# Side-chain swaps in a nanobody against a DUF1801 protein

The target was a DUF1801 domain-containing protein from Flavobacteriaceae: MKTIDGYIDEASEVTIPIISHLRVLIHKASPEITENIKWNSPSFELDGKIICSIMAFKKHVNFMFSHGKQFRDNPNLLVNIGEKFNMKGIKQITKISDLPDDKILIKYIQEAVRFSKGY

The starting binder was a nanobody (VHH): EVQLVESGGGVVQPGGSLRLSCAASGSIDRIYAMAWYRQAPGKQRELVALIVRSGRPYSADSVKGRFTISRVNAKDTVYLQMNSLRPEDTALYYCYMHARVGGSIDDYWGQGTLVTVSS

Predicted complex (target, then binder):
């Protein structure tokens, strides 16, 4: 079974800093979040439920939230990830400056946690 | 507690060489990746070289063949060997580390060491 450590070890040099930055923020947003690999991609989970996921490609990263379609505050920053998924995310991240400020990202991660608990 | 200390910067003529070193001080549980970035005046910080935990190195296209990153596994130190230096390599060079320290995963940055390539 692969780990996020191993995922970083095999990722492209362009995407490693992005994956690392997101990983840090996810744990800051909710220290109880645990790491897993699902469908060959990092999965960040709480009580067995997926909160958010990272999918790294050769030159970009997509960052996805479970239940993102149900966020109360959904600025133009978040886009749908496929029509059949209940997910929103940030696509085509090629550098850290493509991400919103850390405080905004932490807010969205905390919203995903809140929804996973039924709030 | 954990600090990255860069050294080896200086003034050198075009065609010359420098070796930068970055030592991580403090108790580190696990290093996942280390890298060198640089920032020239008026430009964005850019990745120069990166090495992952397994020892796989990368150098950016602009420095490939001239700069080599290496790491001493018994020490938390990385080096950047810079050969065939050019005026456009003039920049502040920063060490970066993605690591677990005290059970927490975080990113660390050094203060930078200045490299000036001038006649």
């Amino acid at each position: 079974m692969k780990t996020i450590d191993g995922y970083i070890d095999e990722a492209s040099e362009v995407t490693i800093p992005i994956i690392s930055h997101l990983r840090v923020l996810i744990h800051k947003a909710s220290p109880e979040i645990t790491e897993n690999i699902k469908w060959n991609s990092p999965s960040f989970e709480l009580d067995g439920k997926i909160i958010c996921s990272i999918m790294a490609f050769k030159k970009h990263v997509n960052f996805m939230f479970s239940h993102g379609k149900q966020f109360r505050d959904n600025p133009n920053l978040l886009v749908n990830i496929g029509e059949k998924f209940n997910m929103k995310g940030i696509k085509q991240i090629t550098k850290i400056s493509d991400l919103p400020d850390d405080k905004i990202l932490i807010k969205y991660i905390q919203e995903a946690v809140r929804f996973s608990k039924g709030y | 507690e954990v600090q990255l200390v860069e050294s080896g910067g200086g003034v050198v003529q075009p065609g010359g060489s420098l070796r930068l070193s970055c030592a991580a001080s403090g108790s580190i549980d696990r290093i996942y990746a280390m890298a060198w970035y640089r920032q020239a005046p008026g430009k964005q910080r850019e990745l120069v070289a990166l090495i992952v935990r397994s020892g796989r190195p990368y150098s950016a296209d602009s420095v490939k063949g001239r700069f080599t990153i290496s790491r001493v596994n018994a020490k938390d130190t990385v080096y950047l060997q810079m050969n065939s230096l050019r005026p456009e390599d003039t920049a502040l060079y920063y060490c970066y580390m993605h690591a677990r320290v005290g059970g927490s995963i975080d990113d660390y940055w050094g203060q930078g060491t200045l490299v000036t390539v001038s006649s």

The site was mostly helical, running from an acidic stretch of the target (Asp5, Asp9, Glu13), past nonpolar Ile16 and Pro17, to basic Arg23 and Lys28. The binder's CDR1 met Asp5, CDR2 covered Asp9 to Ile16, and CDR3 reached Ser20, Arg23 and Lys28. Numbering is sequential along each chain and follows no antibody scheme.

All structures and outcomes were computed, and none was measured by experiment. Each mutant was made from, and compared with, the best design so far, called the parent.

## 1. Valine 52 to isoleucine

Checked in silico, valine 52 to isoleucine in CDR2 looked like a large downgrade. Val52 had packed against the target's Asp9, but the mutant could not be placed reliably on the target. The extra carbon may have crowded a tight spot.

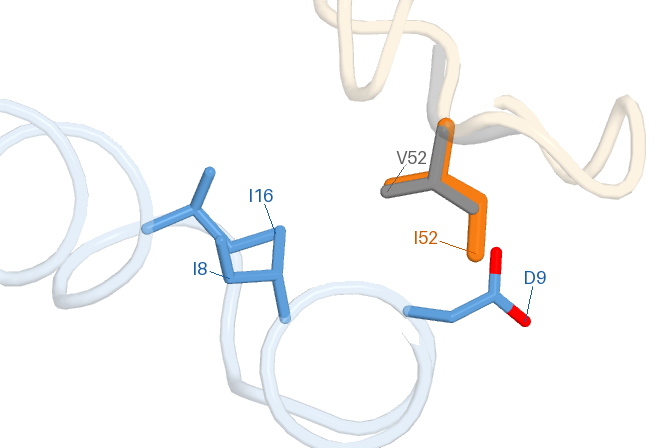
Valine 52 to isoleucine on the parent's pose near target Ile8, Asp9 and Ile16, with the old side chain gray, the new one orange and target residues blue. These views use one predicted model apiece and draw its polar contacts as dashes; the text counts only contacts that most of the models share.

## 2. Valine 52 to threonine

Where valine 52 became threonine, predicted affinity climbed. Thr52 kept the packing on the target's Asp9 and added a hydrogen bond to it. Threonine has nearly valine's shape but carries a hydroxyl, which probably suited the acidic neighbor. This mutant became the parent.

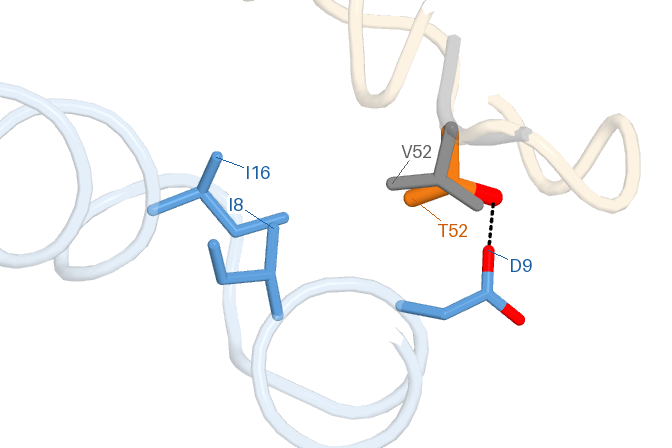
Valine 52 to threonine beside target Ile8, Asp9 and Ile16.

## 3. Threonine 52 to tyrosine

Predicted affinity after threonine 52 to tyrosine stood far below the parent's. Thr52's grip on the target's Asp9 gave way to a model with no dependable binding pose. Tyrosine also has a hydroxyl, so, taken with isoleucine, the result suggested a size limit.

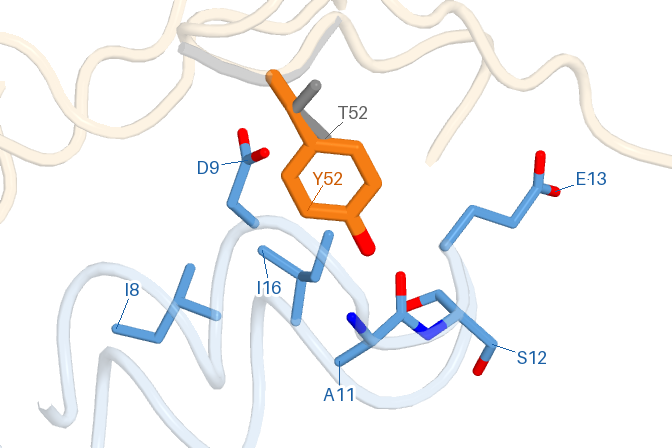
Threonine 52 to tyrosine on the parent's pose, near target Asp9, Glu13 and Ile16.

## 4. Serine 54 to threonine

With serine 54 swapped to threonine in CDR2, the nanobody ended up a weaker predicted binder. Ser54 had hydrogen-bonded to the target's Asp9 through both backbone and side chain, whereas Thr54 held no lasting contact. The binder's Arg53 traded its backbone bond to Asp9 for a salt bridge, and Thr52 let go of Asp9. The added methyl probably disturbed the loop's fit.

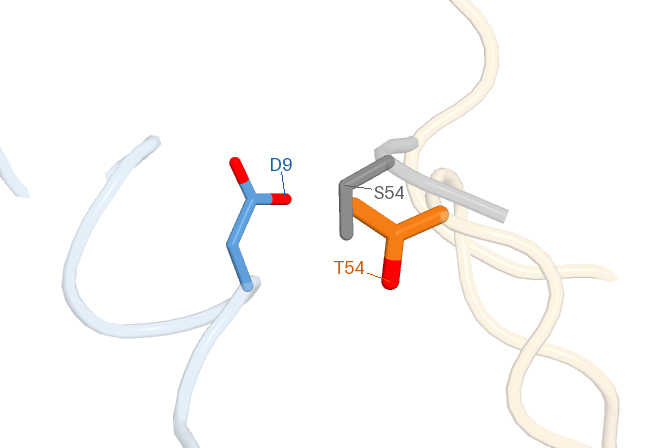
Serine 54 to threonine beside target Asp9.

## 5. Tyrosine 32 to histidine

Tyrosine 32 to histidine in CDR1 looked like an upgrade in silico. Tyr32 had only packed on the target's Asp5. His32 packed on Asp5 and Ile8 and hydrogen-bonded to Asp5 and Asp9, so a smaller ring with nitrogen donors seemed to suit these carboxylates. Elsewhere in the binder, Arg30 moved its salt bridge from Asp5 to Asp9, Leu50 reached Glu13, and Thr52 lost contact with Asp9. His32 was carried forward.

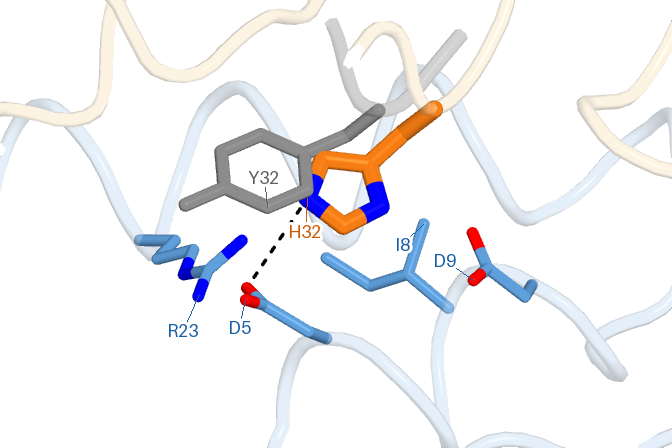
Tyrosine 32 to histidine among target Asp5, Ile8, Asp9 and Arg23.

## 6. Arginine 30 to isoleucine, arginine 53 to glycine

When arginine 30 became isoleucine and arginine 53 became glycine, modelled affinity fell steeply. Arg30 had packed on the target's Asp5 and formed a salt bridge with Asp9, against which Arg53 had rested. Ile30 and Gly53 only grazed those aspartates. The binder's Ser54 regained hydrogen bonds to Asp9, but His32 lost its own. Removing positive charge beside an acidic patch was a plausible cause, though neither swap was tested alone.

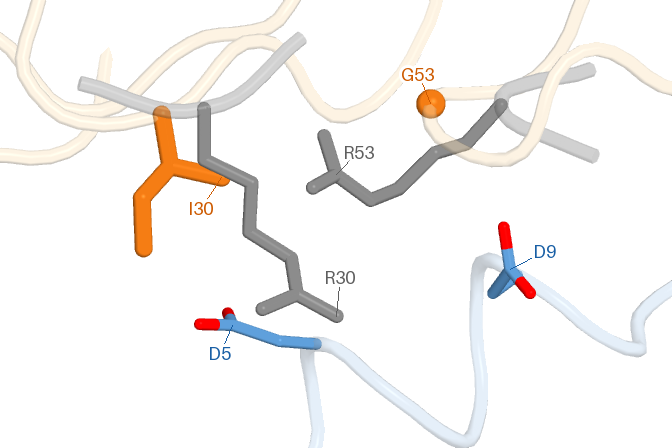
Arginine 30 to isoleucine and arginine 53 to glycine, with target Asp5 and Asp9.

## 7. Isoleucine 105 to leucine

After isoleucine 105 to leucine in CDR3, computed affinity lay well below that of the parent. Ile105 had packed on the target's Arg23, and the mutant found no convincing pose. Since these side chains are isomers, shape probably mattered more than hydrophobicity.

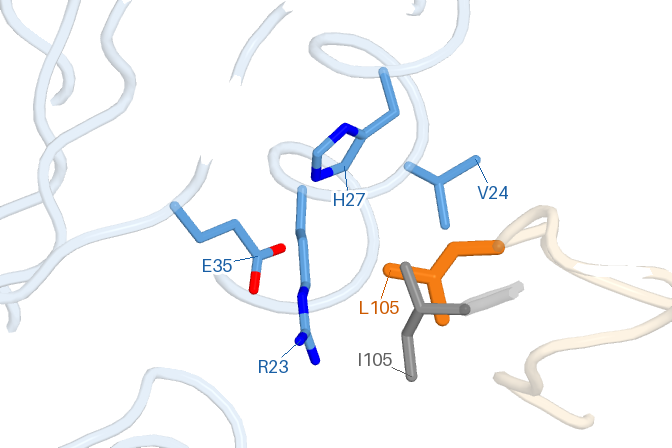
Isoleucine 105 to leucine near target Arg23, Val24, His27 and Glu35.

## 8. Isoleucine 105 to tyrosine

Swapping isoleucine 105 to tyrosine left a binder predicted to be weaker. Tyr105 packed on the target's His27 instead of Arg23, and the pose shifted. The binder's His32 picked up Arg23 but lost its hydrogen bond to Asp5, while Arg30's salt bridge moved from Asp9 to Asp5. The ring seemed to fit only at the cost of rearranging distant contacts.

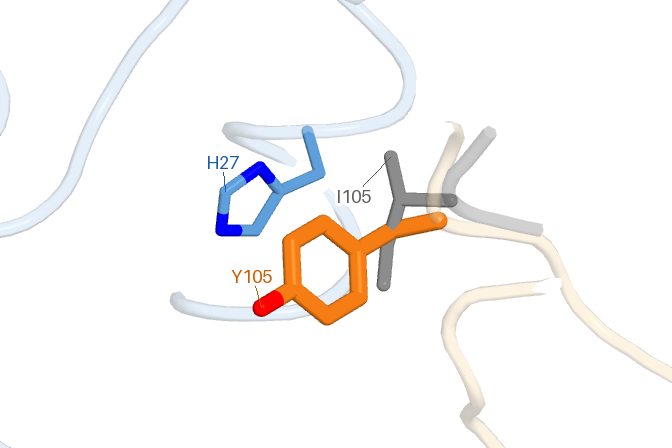
Isoleucine 105 to tyrosine beside target His27, with the parent laid onto the new pose.

## 9. Leucine 50 to isoleucine, arginine 100 to valine

Modelled together, leucine 50 to isoleucine and arginine 100 to valine looked like a major downgrade. Leu50 in CDR2 had packed on the target's Glu13, Ile16 and Pro17. Arg100 in CDR3 had formed a salt bridge with Asp5, while lying near the like-charged Arg23. No reliable pose remained, and either altered packing or the missing charge could have been responsible.

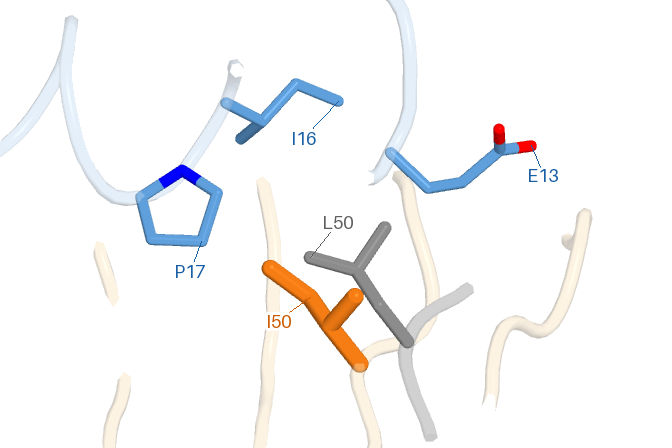
Leucine 50 to isoleucine beside target Glu13, Ile16 and Pro17.

## 10. Isoleucine 105 to methionine

With isoleucine 105 changed to methionine, predicted affinity dropped sharply. Met105 still packed on the target's Arg23, and the binder's His98 lost its packing on Ile8. These modest contact changes did not explain so large a fall.

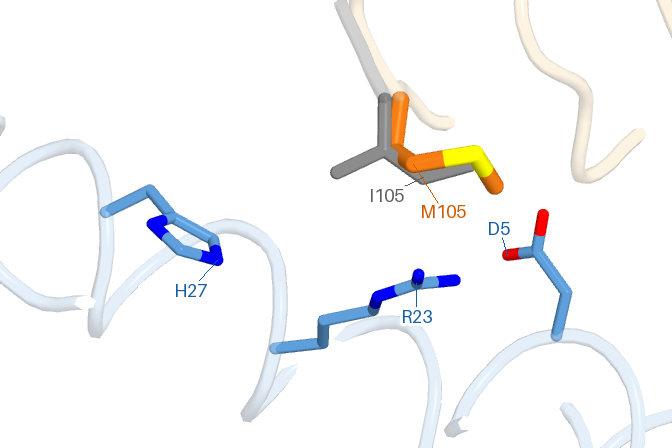
Isoleucine 105 to methionine with target Asp5, Arg23 and His27.

## 11. Leucine 50 to serine

Expected affinity after leucine 50 to serine stood far under the parent's. Leu50 had covered the target's Glu13, Ile16 and Pro17, and without it the model settled on no trustworthy pose. Serine was probably too small and polar to cover this largely nonpolar patch.

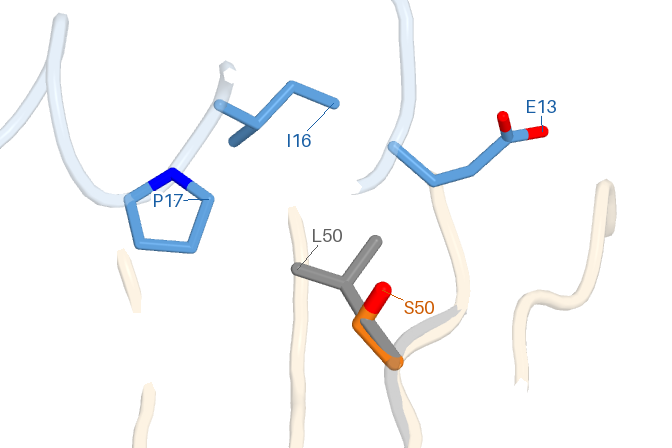
Leucine 50 to serine on the parent's pose, near target Glu13, Ile16 and Pro17.

## 12. Arginine 56 to histidine, tyrosine 96 to asparagine

Swapping arginine 56 to histidine and tyrosine 96 to asparagine gave a much weaker predicted binder. Arg56 in CDR2 had hydrogen-bonded to the backbone of the target's Ala11 and paired with Glu13. Tyr96 in CDR3 had merely brushed Pro17 and Ser20. The mutant's placement was uncertain. Histidine lacks arginine's reach and dependable charge, but Asn96 may also have contributed.

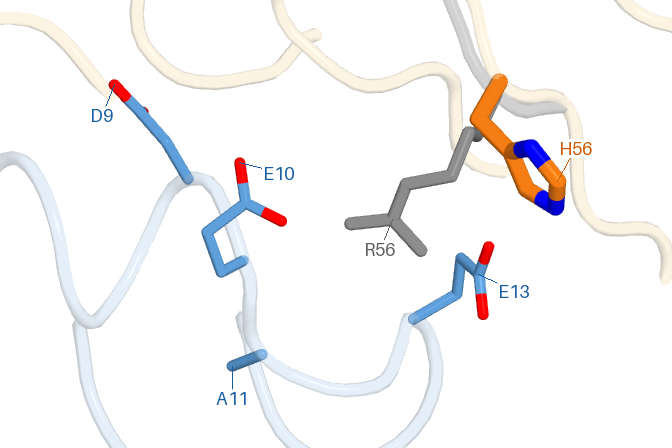
Arginine 56 to histidine on the parent's pose, near target Asp9, Ala11 and Glu13.

## 13. Arginine 56 to lysine, isoleucine 105 to leucine

In silico, arginine 56 to lysine with isoleucine 105 to leucine looked like a severe downgrade. The old residues had held the target's Ala11, Glu13 and Arg23, and the mutant had no credible pose. Leu105 alone had already done the same, so this said little about lysine.

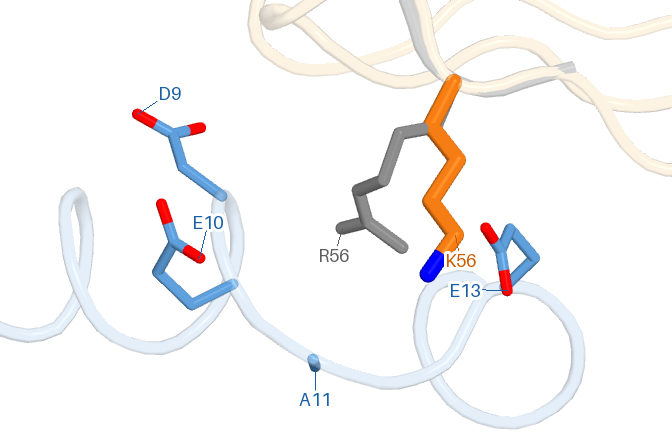
Arginine 56 to lysine on the parent's pose, near target Asp9, Ala11 and Glu13.

## 14. Aspartate 29 to glutamate

Where aspartate 29 in CDR1 became glutamate, predicted affinity was roughly preserved. Neither side chain made persistent contact with the target, and the charge was unchanged. The parent was kept.

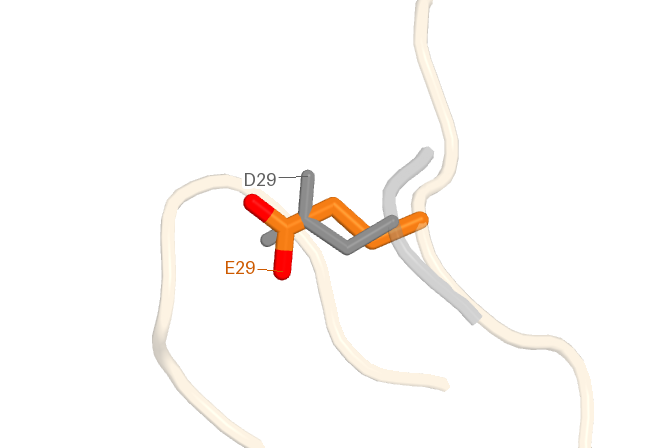
Aspartate 29 to glutamate, with no target residue close enough to draw.

## 15. Histidine 98 to isoleucine

Modelled affinity after histidine 98 to isoleucine in CDR3 stood above the parent's. His98 had packed on the target's Ile8 and Ser20 and hydrogen-bonded to Arg23. Ile98 packed on Ser20 and Val24 in a shifted pose. The binder's His32 exchanged Ile8 for Arg23, framework Leu47 reached Pro17, and Ser54 bonded to Asp9, while Arg30 gave up its packing on Asp5 and its salt bridge with Asp9. Nonpolar packing and the new seating apparently outweighed the losses, and this mutant became the parent.

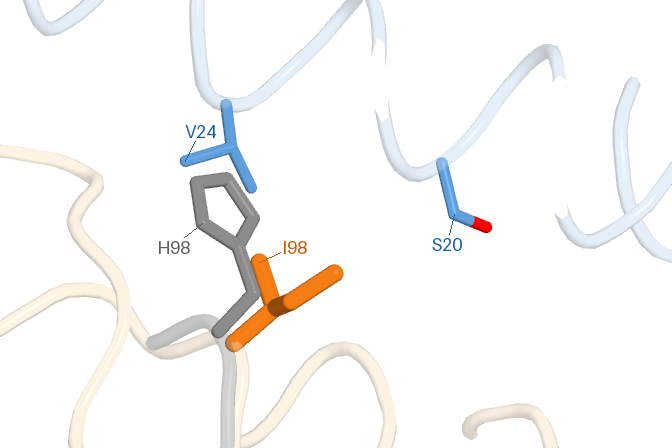
Histidine 98 to isoleucine beside target Ser20 and Val24, with the earlier binder laid onto the new pose.

## 16. Arginine 53 to phenylalanine, aspartate 107 to lysine

With arginine 53 swapped to phenylalanine and aspartate 107 to lysine, the binder ended up far weaker in the model. Arg53 had only skimmed the target's Asp5, and Phe53 packed on Asp9. Asp107 in CDR3 had packed on Val24 and formed a salt bridge with Lys28, whereas Lys107 hydrogen-bonded to His21. The pose moved, and the binder's His32, Thr52 and Tyr58 lost packing contacts. Reversing the charge opposite Lys28 was the likelier cause, though it was not isolated.

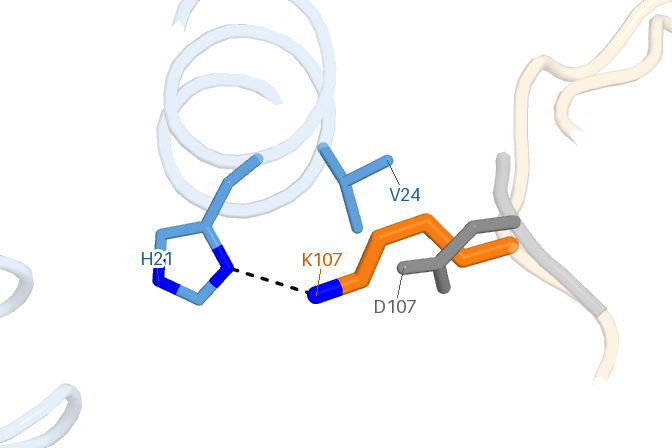
Aspartate 107 to lysine near target His21 and Val24, with the parent laid onto the new pose.

## 17. Arginine 53 to phenylalanine, tyrosine 58 to valine

Checked computationally, arginine 53 to phenylalanine with tyrosine 58 to valine looked like an upgrade. Phe53 packed on the target's Asp5, which Arg53 had hardly reached. Val58 in CDR2 kept Tyr58's contact with Glu13 and traded Pro17 for Ile16, and the binder's His32 gained a hydrogen bond to Arg23. Closer packing may have helped, but neither swap could be credited alone. Both were kept, and Phe53's presence here pointed further toward Lys107 as the previous mutant's problem.

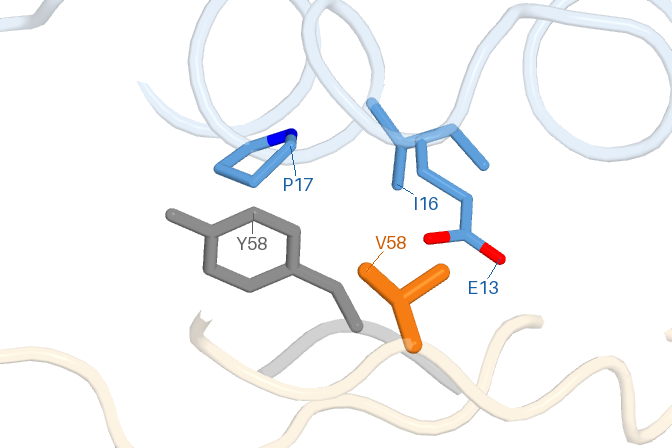
Tyrosine 58 to valine beside target Glu13, Ile16 and Pro17.

## The resulting design

The best design carried His32, Thr52, Phe53, Val58 and Ile98. It was predicted to bind far better than the start, with a confidently modelled interface.

Its sequence was: EVQLVESGGGVVQPGGSLRLSCAASGSIDRIHAMAWYRQAPGKQRELVALITFSGRPVSADSVKGRFTISRVNAKDTVYLQMNSLRPEDTALYYCYMIARVGGSIDDYWGQGTLVTVSS

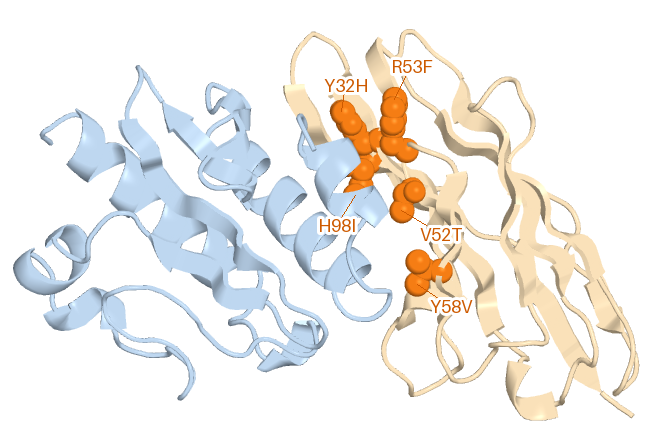
The final complex, with the target pale blue, the binder pale orange and the side chains that differ from the start as orange spheres.

## What the target wanted

At the target's acidic end, the predictions favored compact hydrogen-bonding side chains on the binder: His32 against Asp5 and Arg23, and Thr52 and Ser54 against Asp9. Positive charges completed this region, with Arg30 pairing with Asp5, framework Lys64 pairing with Glu13, and Arg56 bonding to the backbone of Asp9 and Ala11.

Along the helix, they favored nonpolar cover, including Leu47 on the target's Pro17, Ile98 on Ser20 and Val24, and Ile105, which ended up on His27. Leu50 was worth keeping, and Phe53 and Val58 were supported as a pair. At the basic end, the binder's Asp106 and Asp107 supplied negative charge for Lys28.

The predictions disfavored extra bulk at binder positions 52 and 54, serine at 50, and every replacement tried at 105. With less certainty, because those swaps came in pairs, they also argued against removing Arg30, Arg56 or Arg100, or putting a positive charge at 107.